Side-chain substitutions in a minibinder against macrophage migration inhibitory factor

The surface covered by the binder was an exposed β-strand edge of macrophage migration inhibitory factor from a flowering plant (Mesangiospermae), together with the adjoining face of the sheet and nearby helices and loops. It offered backbone groups for strand pairing and a patch of aromatic and aliphatic side chains bordered by charged ones. None of the binders described here was made or assayed, and their structures and binding effects alike were computed.

Target sequence: MPCLTLSTNVNLEGVDTSAVLAEATRVVADVIDKPQNVCLYVMVVLKGSVPICFGGTQQPAAYGELVSIGGLDPVTNKKISAGIATILSKNLSIPKSRFFLLFFDTKANPAQELAHCLHALHQE

Starting sequence of the 64-residue minibinder: GVYIPAGPLILWAKRDGRRVEITVDDGEDVVTRILIMKDTSLDAIRRNAFRIAAEFLEEKARRQ

Backbone model:
């Protein structure tokens, strides 16, 4: 189960977050779901108004993490990163140069990786 | 100077037991570091990925 978490300092008030979530889900699902039997669920978490400083400024920025049990390679990572960056630029005016996306690819324990995705959602 | 990527910065961590392979890719250059880690929690991997990304960006800035 791929889990994408996105954090931004942009205020989401007035933003069509349903559209952002749906577009982000499609990008992940389309790229990772190429094998017929891959992934029935994609989870996307969007957090706004998170204090972020990058490069000494608090200008619009975003940080994302994608946790997946397999299905990641350099080609898929570039496609997902480009698609998410475009969504954030279009909907939130976040420059692509101020977006970081960390991909976690693990094959060791599917149940443990699911627990991590749930933990990331709650952020302790 | 300060290097700012033209597009998104991609960080990729592959975990296999205690072996963690971290790749940083800015669309022009790709750097890969291999770590043997006692703590392979995602928090520990995240900290190392950001450290490696910072080193990558500093090196890119020096080449300007």
């Amino acid at each position: 189960m791929p889990c994408l978490t996105l954090s931004t300092n942009v205020n989401l008030e007035g933003v069509d977050t349903s559209a952002v979530l749906a577009e982000a889900t499609r990008v992940v699902a389309d790229v990772i779901d190429k094998p017929q039997n891959v992934c029935l669920y994609v989870m996307v978490v969007l957090k706004g108004s998170v204090p972020i400083c990058f490069g000494g400024t608090q200008q619009p920025a975003a940080y994302g993490e994608l946790v997946s049990i397999g299905g990641l390679d350099p080609v898929t990572n570039k496609k997902i990163s480009a698609g998410i960056a475009t969504i954030l630029s279009k909907n939130l005016s976040i420059p692509k140069s101020r977006f970081f996306l960390l991909f976690f690819d693990t094959k060791a324990n599917p149940a443990q990786e699911l627990a991590h995705c749930l933990h990331a959602l709650h952020q302790e | 100077g300060v290097y700012i990527p033209a597009g998104p910065l991609i960080l990729w961590a592959k975990r296999d037991g205690r072996r963690v392979e971290i790749t940083v890719d800015d669309g022009e250059d790709v750097v890969t570091r291999i770590l043997i880690m006692k703590d392979t929690s995602l928090d520990a991997i995240r900290r190392n990925a950001f450290r490696i990304a910072a080193e990558f960006l500093e090196e890119k800035a020096r080449r300007q």

In the starting model, the binder's first strand extended the target's sheet, with Leu9, Leu11, Ala13 and Arg15 forming backbone hydrogen bonds along target Phe99, Leu101, Phe103 and Asp105. The binder's helix laid Leu42, Ile45, Arg46, Ala49 and Phe50 across the sheet face. Salt bridges joined binder Asp25 to target Lys78 and binder Arg46 to target Glu65. Each variant was built from and compared with the working design, the best sequence up to that point. All substitutions refer to the binder.

The substitution L11I, in the first strand, left predicted binding essentially unchanged. Like leucine, isoleucine paired through its backbone with target Leu101 and Phe103 and rested its side chain on target Leu102. The two residues have the same size and differ in where they branch, a difference this site appeared to tolerate. The starting sequence remained the working design.

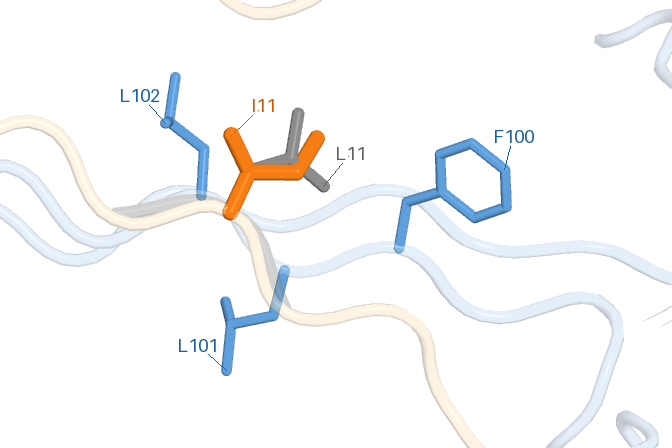
L11I beside target Phe100, Leu101 and Leu102, with the old side chain in gray, the new one in orange and target residues in blue. Throughout, dashed lines are the polar contacts of just the one model drawn; the text goes by what most predictions agree on, which may be fewer bonds.

The helix variant I45V/L57F was predicted to be neutral. Valine preserved the contact that Ile45 had made with target Phe104, and phenylalanine at position 57 settled against target Phe100, which leucine had only grazed. Meanwhile, binder Ala49 lost its contact with target Leu102. The gain and loss may have offset each other, or each may have mattered little. Neither substitution was kept.

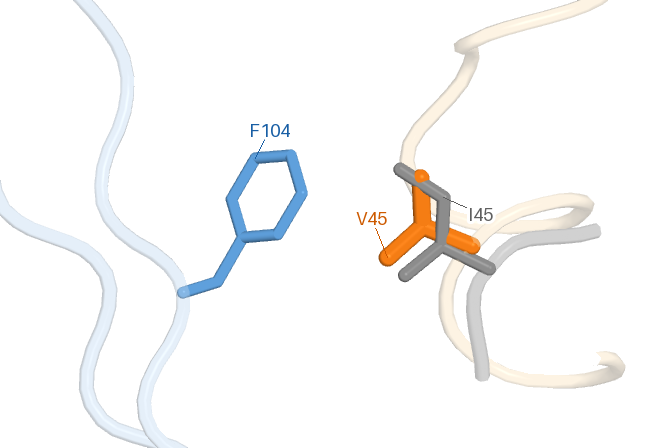
I45V with target Phe104.

With L11F/D25Q, which altered the first and second strands, computed binding went down sharply. Leu11 had lain against target Leu102 and Asp25 had paired with target Lys78, but the variant could not be placed reliably on the target, so its contacts were unknown. A phenyl ring may have crowded the sheet face, and neutral glutamine cannot form a salt bridge. These effects could not be separated, and the pair was discarded.

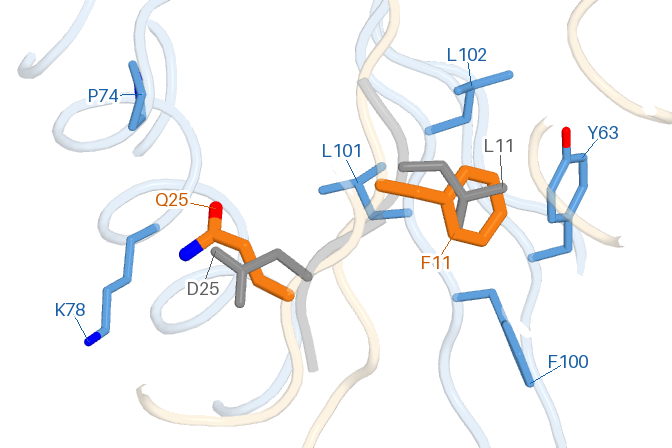
L11F/D25Q with target Tyr63, Pro74, Lys78 and Phe100 to Leu102.

L11Y alone was expected to reduce affinity. No dependable model of the complex emerged to show what became of the contact with target Leu102. Because isoleucine had been tolerated, a reasonable inference was that the longer, rigid aromatic side chain fitted poorly where the strands must lie close enough to pair. Leucine was retained.

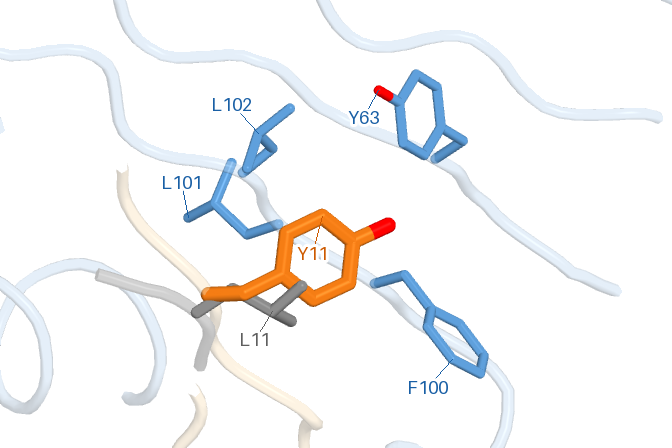
L11Y near target Tyr63, Phe100, Leu101 and Leu102.

The first-strand variant I10M/W12L was predicted to bind more weakly. In the working design, Ile10 sat among target Asn77, Lys78, Ser81 and Phe103, while Trp12 covered target Asp73, Pro74, Phe103 and Asp105. The variant's position on the target was uncertain. Methionine gives up the β-branching that favors a strand, and leucine offers much less surface than an indole, so either could have contributed. Both were dropped.

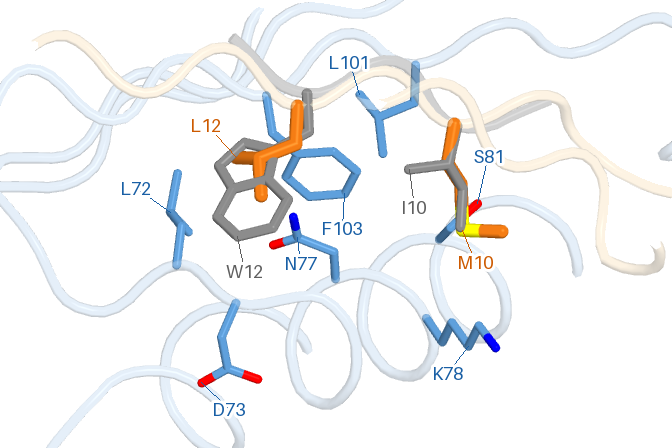
I10M/W12L among target Leu72, Asp73, Asn77, Lys78, Ser81 and Phe103.

L11W was predicted to be deleterious and was not adopted. The model did not settle on a binding arrangement, leaving nothing to compare with the fit of leucine against target Leu102. Together with the tyrosine and phenylalanine variants, this suggested that position 11 had room for a medium-sized aliphatic group but accommodated rings poorly.

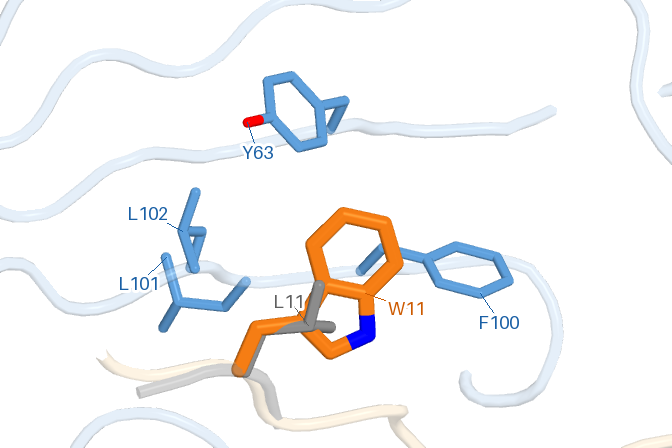
L11W near target Tyr63, Phe100, Leu101 and Leu102.

Predicted binding was improved by G7E/R15E. In the loop before the first strand, Gly7 had brushed target Lys96 and Ser97, and Glu7 made only a marginal contact with Lys96. At the far end of the strand, Glu15 kept the arginine's backbone pairing with target Asp105 and its hydrogen bond to Thr106, and extended the pairing to target Lys107. Binder Lys14 and Asp16 gained contacts with target Asp105 and Lys107, respectively, while binder Ala13 lost touch with target Phe104. Longer strand pairing and added negative charge near target lysines were both plausible causes, although neither substitution was examined alone. This variant became the working design.

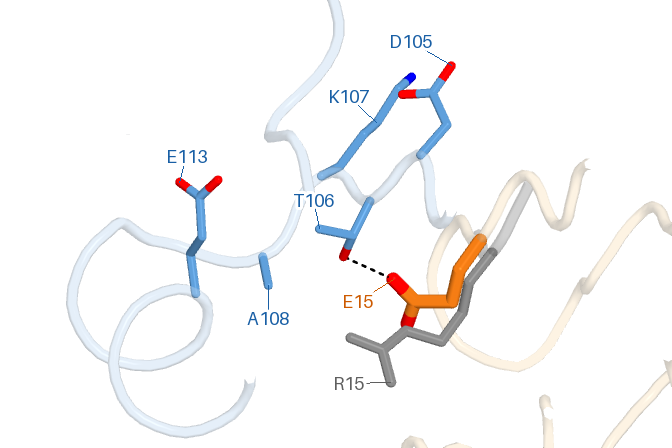
R15E with target Asp105, Thr106, Lys107, Ala108 and Glu113.

W12Y, in the first strand, was expected to enhance affinity. Tyrosine maintained the tryptophan's contacts with target Asp73, Pro74, Phe103 and Asp105 and also reached Leu72. It formed new hydrogen bonds to the backbone of target Leu72 and to Asp105. The phenol seemed to suit this partly polar site because it combines a flat packing surface with a hydroxyl that can both donate and accept hydrogen bonds. The substitution was carried forward.

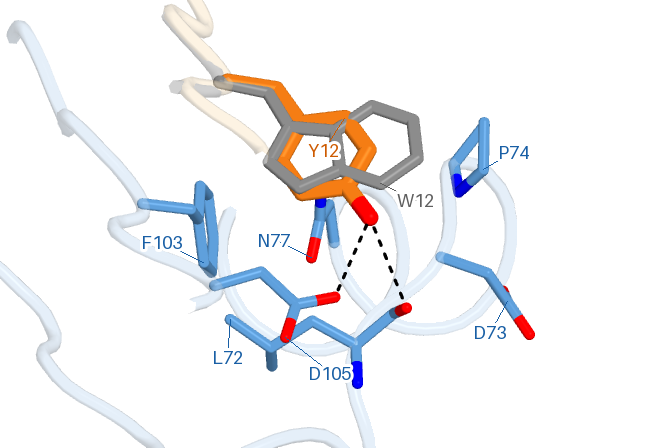
W12Y among target Leu72, Asp73, Pro74, Asn77, Phe103 and Asp105.

The variant P8A/Y12M was predicted to bind much more weakly. In the loop, Ala8 still touched target Phe99 but exchanged the proline's packing against target Lys96 for a backbone hydrogen bond. Met12 lay against target Leu72, Phe103 and Asp105, without the tyrosine's hydrogen bonds or its contacts with Asp73 and Pro74. Elsewhere, binder Ala13 regained target Phe104 and binder Arg46 lost target Leu102. Loss of the phenol, a more flexible loop, or both could have been responsible, and the variant was set aside.

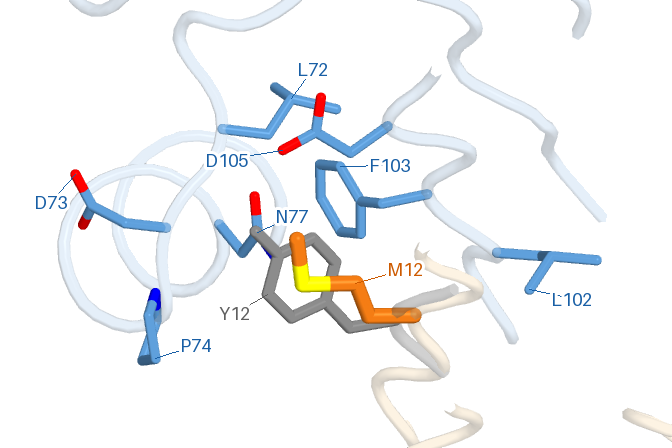
Y12M with target Leu72 to Pro74, Asn77, Phe103 and Asp105.

L9R/R46H, spanning the first strand and the helix, was predicted to be strongly deleterious. Leu9 had paired with target Phe99 and Leu101 and leaned on Phe100, while Arg46 had formed a salt bridge with target Glu65 and lain across Leu102. No trustworthy complex was obtained for the variant. Arginine at position 9 would bring a charge to a hydrophobic contact, and the shorter, mostly neutral histidine would be unlikely to sustain the salt bridge. Neither was retained.

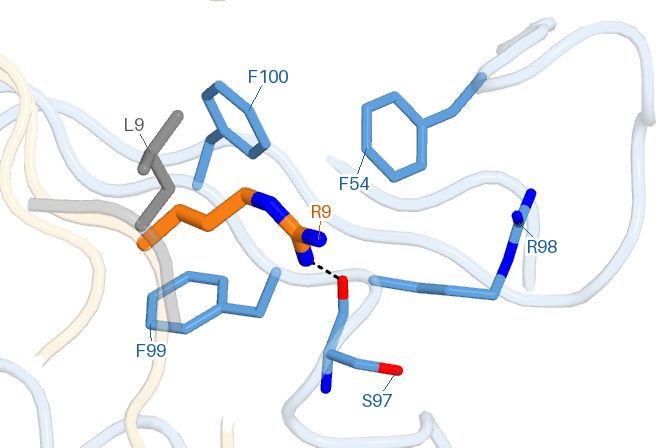
L9R with target Phe54 and Ser97 to Phe100.

For L9W/R46N, at the same positions, computed binding also went down steeply, and the working design stood. The binding geometry was again unresolved. Tryptophan is hydrophobic but may have been too bulky beside target Phe100, and asparagine has neither the charge nor the reach that arginine presented to target Glu65. Since both variants changed positions 9 and 46 together, they did not reveal which was the more sensitive.

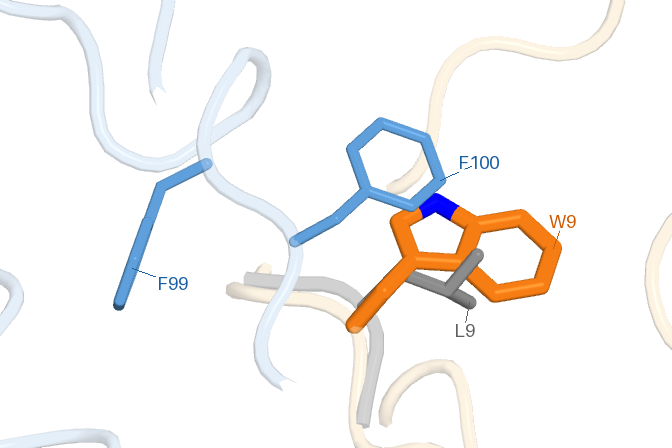
L9W beside target Phe99 and Phe100.

Predicted binding was greatly reduced by P5A/Y12L, which was rejected. The variant had no well-defined placement on the target. Binder Pro5, in the loop, had made only glancing contact with target Ser97, whereas Tyr12 had been packed and hydrogen bonded between target Leu72 and Asp105. Removal of the tyrosine was therefore the likelier cause, although a role for the proline in shaping the loop could not be excluded.

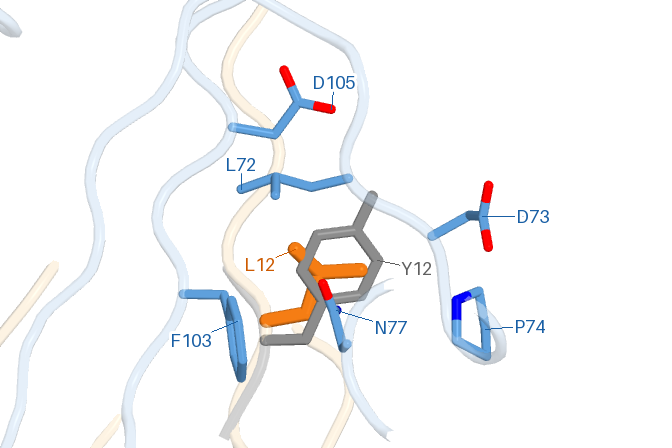
Y12L among target Leu72, Asp73, Pro74, Asn77, Phe103 and Asp105.

G1P, at the binder's amino terminus, was predicted to be neutral. Neither glycine nor proline made a persistent contact with the target, so restricting the backbone there presumably had little bearing on the interface. Glycine stayed in the working design.

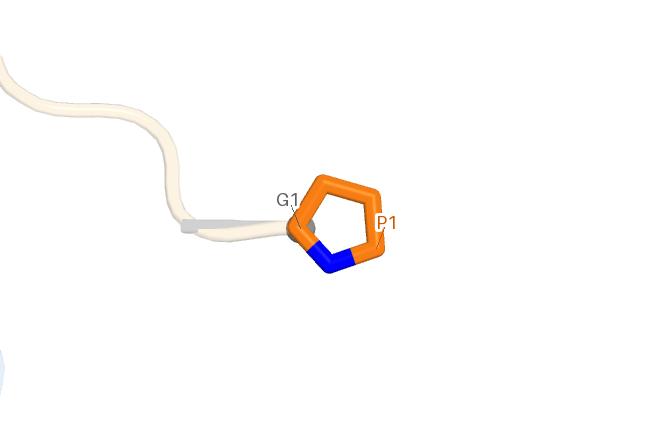
G1P, with no target residue near enough to be drawn.

With the helix substitution F50H, computed binding went up markedly. Phenylalanine had simply rested against target Tyr63, and histidine kept that contact while adding a hydrogen bond to it. An imidazole offers a flat ring with polar nitrogens, a good chemical match for a tyrosine. Elsewhere, binder Glu7 formed a salt bridge with target Lys96, binder Leu42 reached target Gln112, and binder Arg46 met target Phe104. Part of the gain may thus have come from a better seating of the whole binder. His50 entered the working design.

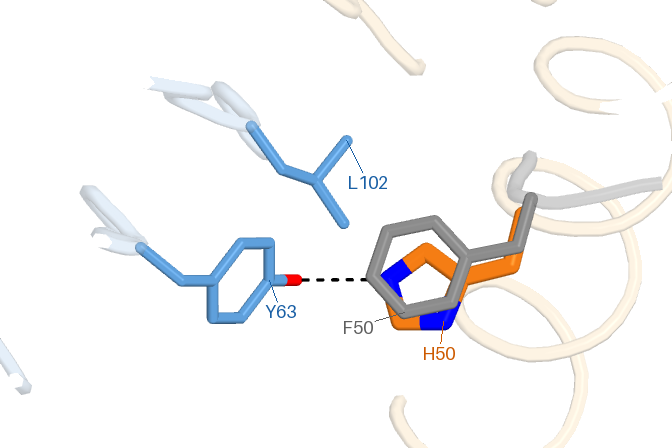
F50H with target Tyr63 and Leu102.

P8L was expected to reduce affinity severely and was not kept. Proline had nestled against target Lys96 and Phe99, just ahead of the paired strand, and the leucine variant could not be positioned with any certainty. Both variants that replaced Pro8 had now fared poorly, one with a smaller side chain and one with a larger. This was consistent with the proline ring holding the loop in a shape that leads into the strand, although only P8L isolated the position.

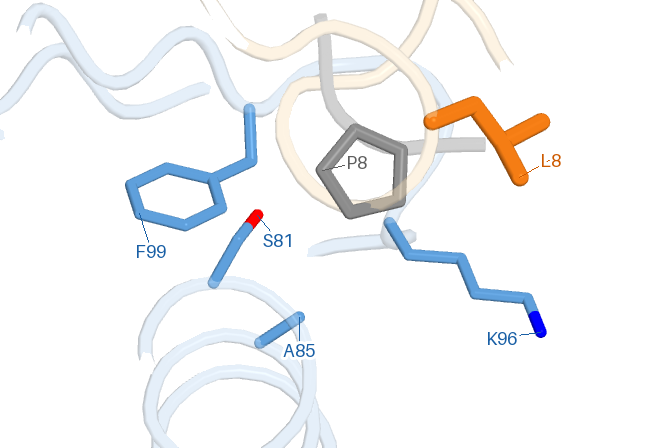
P8L, overlaid on the earlier design's pose, with target Ser81, Ala85, Lys96 and Phe99.

The helix variant A49L was predicted to bind far more weakly. Leucine kept the alanine's contact with target Leu102 and extended to Phe104, and binder Leu42 picked up target Val67. However, binder Ile4 parted from target Phe54, binder Arg46 parted from target Leu102, and the salt bridge between binder Glu7 and target Lys96 disappeared. The larger side chain may have acted as a wedge between helix and sheet, gaining local contact at the expense of the wider fit. Alanine was retained.

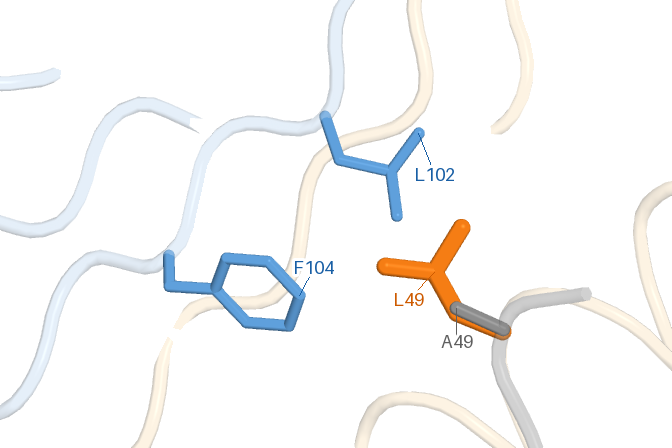
A49L with target Leu102 and Phe104.

Y12L, this time on its own, was predicted to be highly deleterious. In the current working design, Tyr12 contacted target Leu72, Asp73, Pro74, Asn77 and Asp105, with hydrogen bonds to Leu72 and Asp105. Leucine touched only target Phe103, and binder Glu15 also lost its hydrogen bond to target Thr106. A short aliphatic group apparently could neither span the site nor satisfy its polar groups, which could also account for the earlier variants containing Leu12. The substitution was discarded.

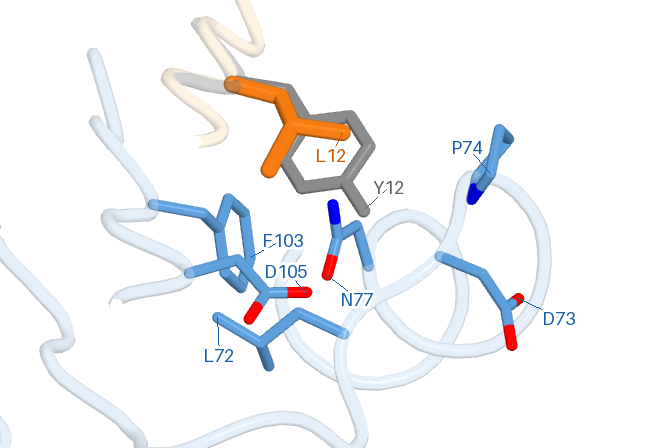
Y12L with target Leu72 to Pro74, Asn77, Phe103 and Asp105.

Computed binding went down substantially for L11K/D25S, and neither strand substitution was carried forward. The modelled complex was too uncertain for contacts to be assigned. Lysine would place a charge where Leu11 had met hydrophobic target Leu102, and serine would give up the salt bridge to target Lys78. Asp25 had been replaced only alongside Leu11, so its own contribution remained undetermined.

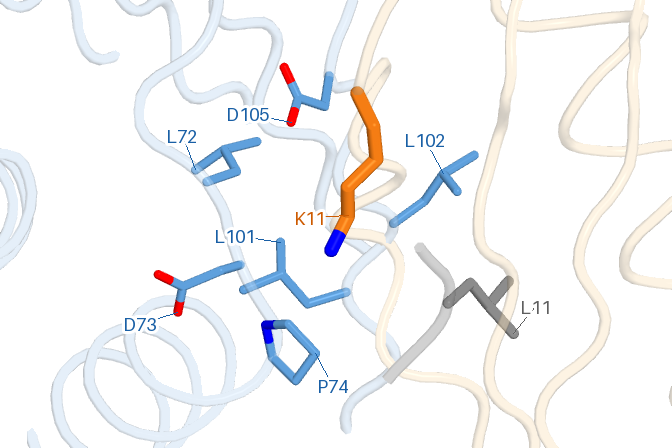
L11K, overlaid on the earlier design's pose, with target Leu72 to Pro74, Leu101, Leu102 and Asp105.

With Y12R, predicted binding was reduced. Arginine preserved the hydrogen bond to the backbone of target Leu72 and formed a salt bridge with Asp105, but it lacked the tyrosine's packing against target Leu72, Asp73, Pro74 and Asn77. Binder Leu42 also lost contact with target Gln112. The penalty was milder than for Y12L, suggesting that polar interactions met part of the site's needs and that the ring supplied the rest. Tyrosine was kept.

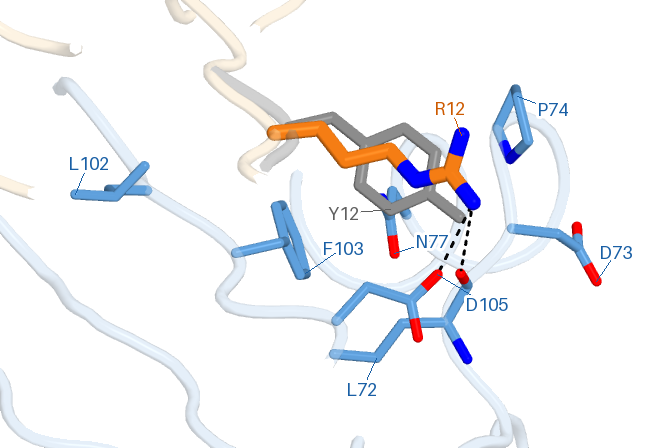
Y12R among target Leu72, Asp73, Pro74, Asn77, Phe103 and Asp105.

The best design overall carried G7E/W12Y/R15E/F50H. It was predicted to bind much more tightly than the starting design, and its interface was modelled with confidence.

Final sequence: GVYIPAEPLILYAKEDGRRVEITVDDGEDVVTRILIMKDTSLDAIRRNAHRIAAEFLEEKARRQ

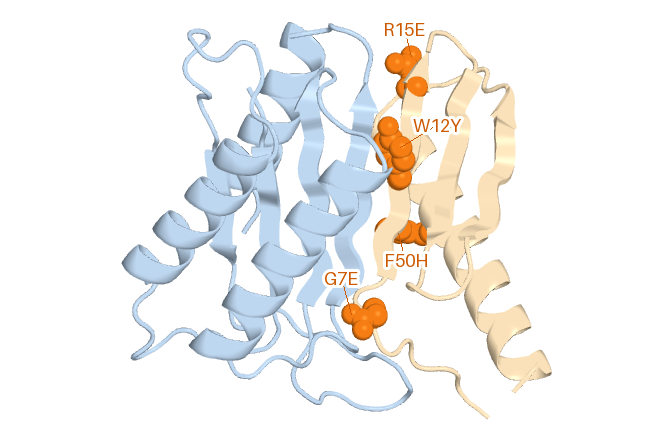
The whole final complex, with the target in pale blue, the binder in pale orange and the side chains that differ from the start as orange spheres.

Against this target, the predictions favored a binder strand, from position 9 to 15, paired with the target edge from Phe99 to Asp105 and backed by a helix lying over target Leu102 and Phe104. Along that strand, they favored leucine or isoleucine at position 11 and, at position 12, a tyrosine that both packed and hydrogen bonded between target Leu72 and Asp105. In the helix, they favored a small residue at position 49 and another ring capable of hydrogen bonding, histidine, at position 50 opposite target Tyr63. Proline was preferred at binder position 8, and glutamates at 7 and 15, near target Lys96 and Lys107, were favored as a pair. Hydrophobic Leu9 and Ile10 and salt-bridging Asp25 and Arg46 appeared worth preserving in the binder, though the evidence came only from combined substitutions. The predictions argued against aromatic residues, and possibly a charge, at position 11, against aliphatic residues or arginine at position 12, against replacing Pro8, and against added bulk at position 49.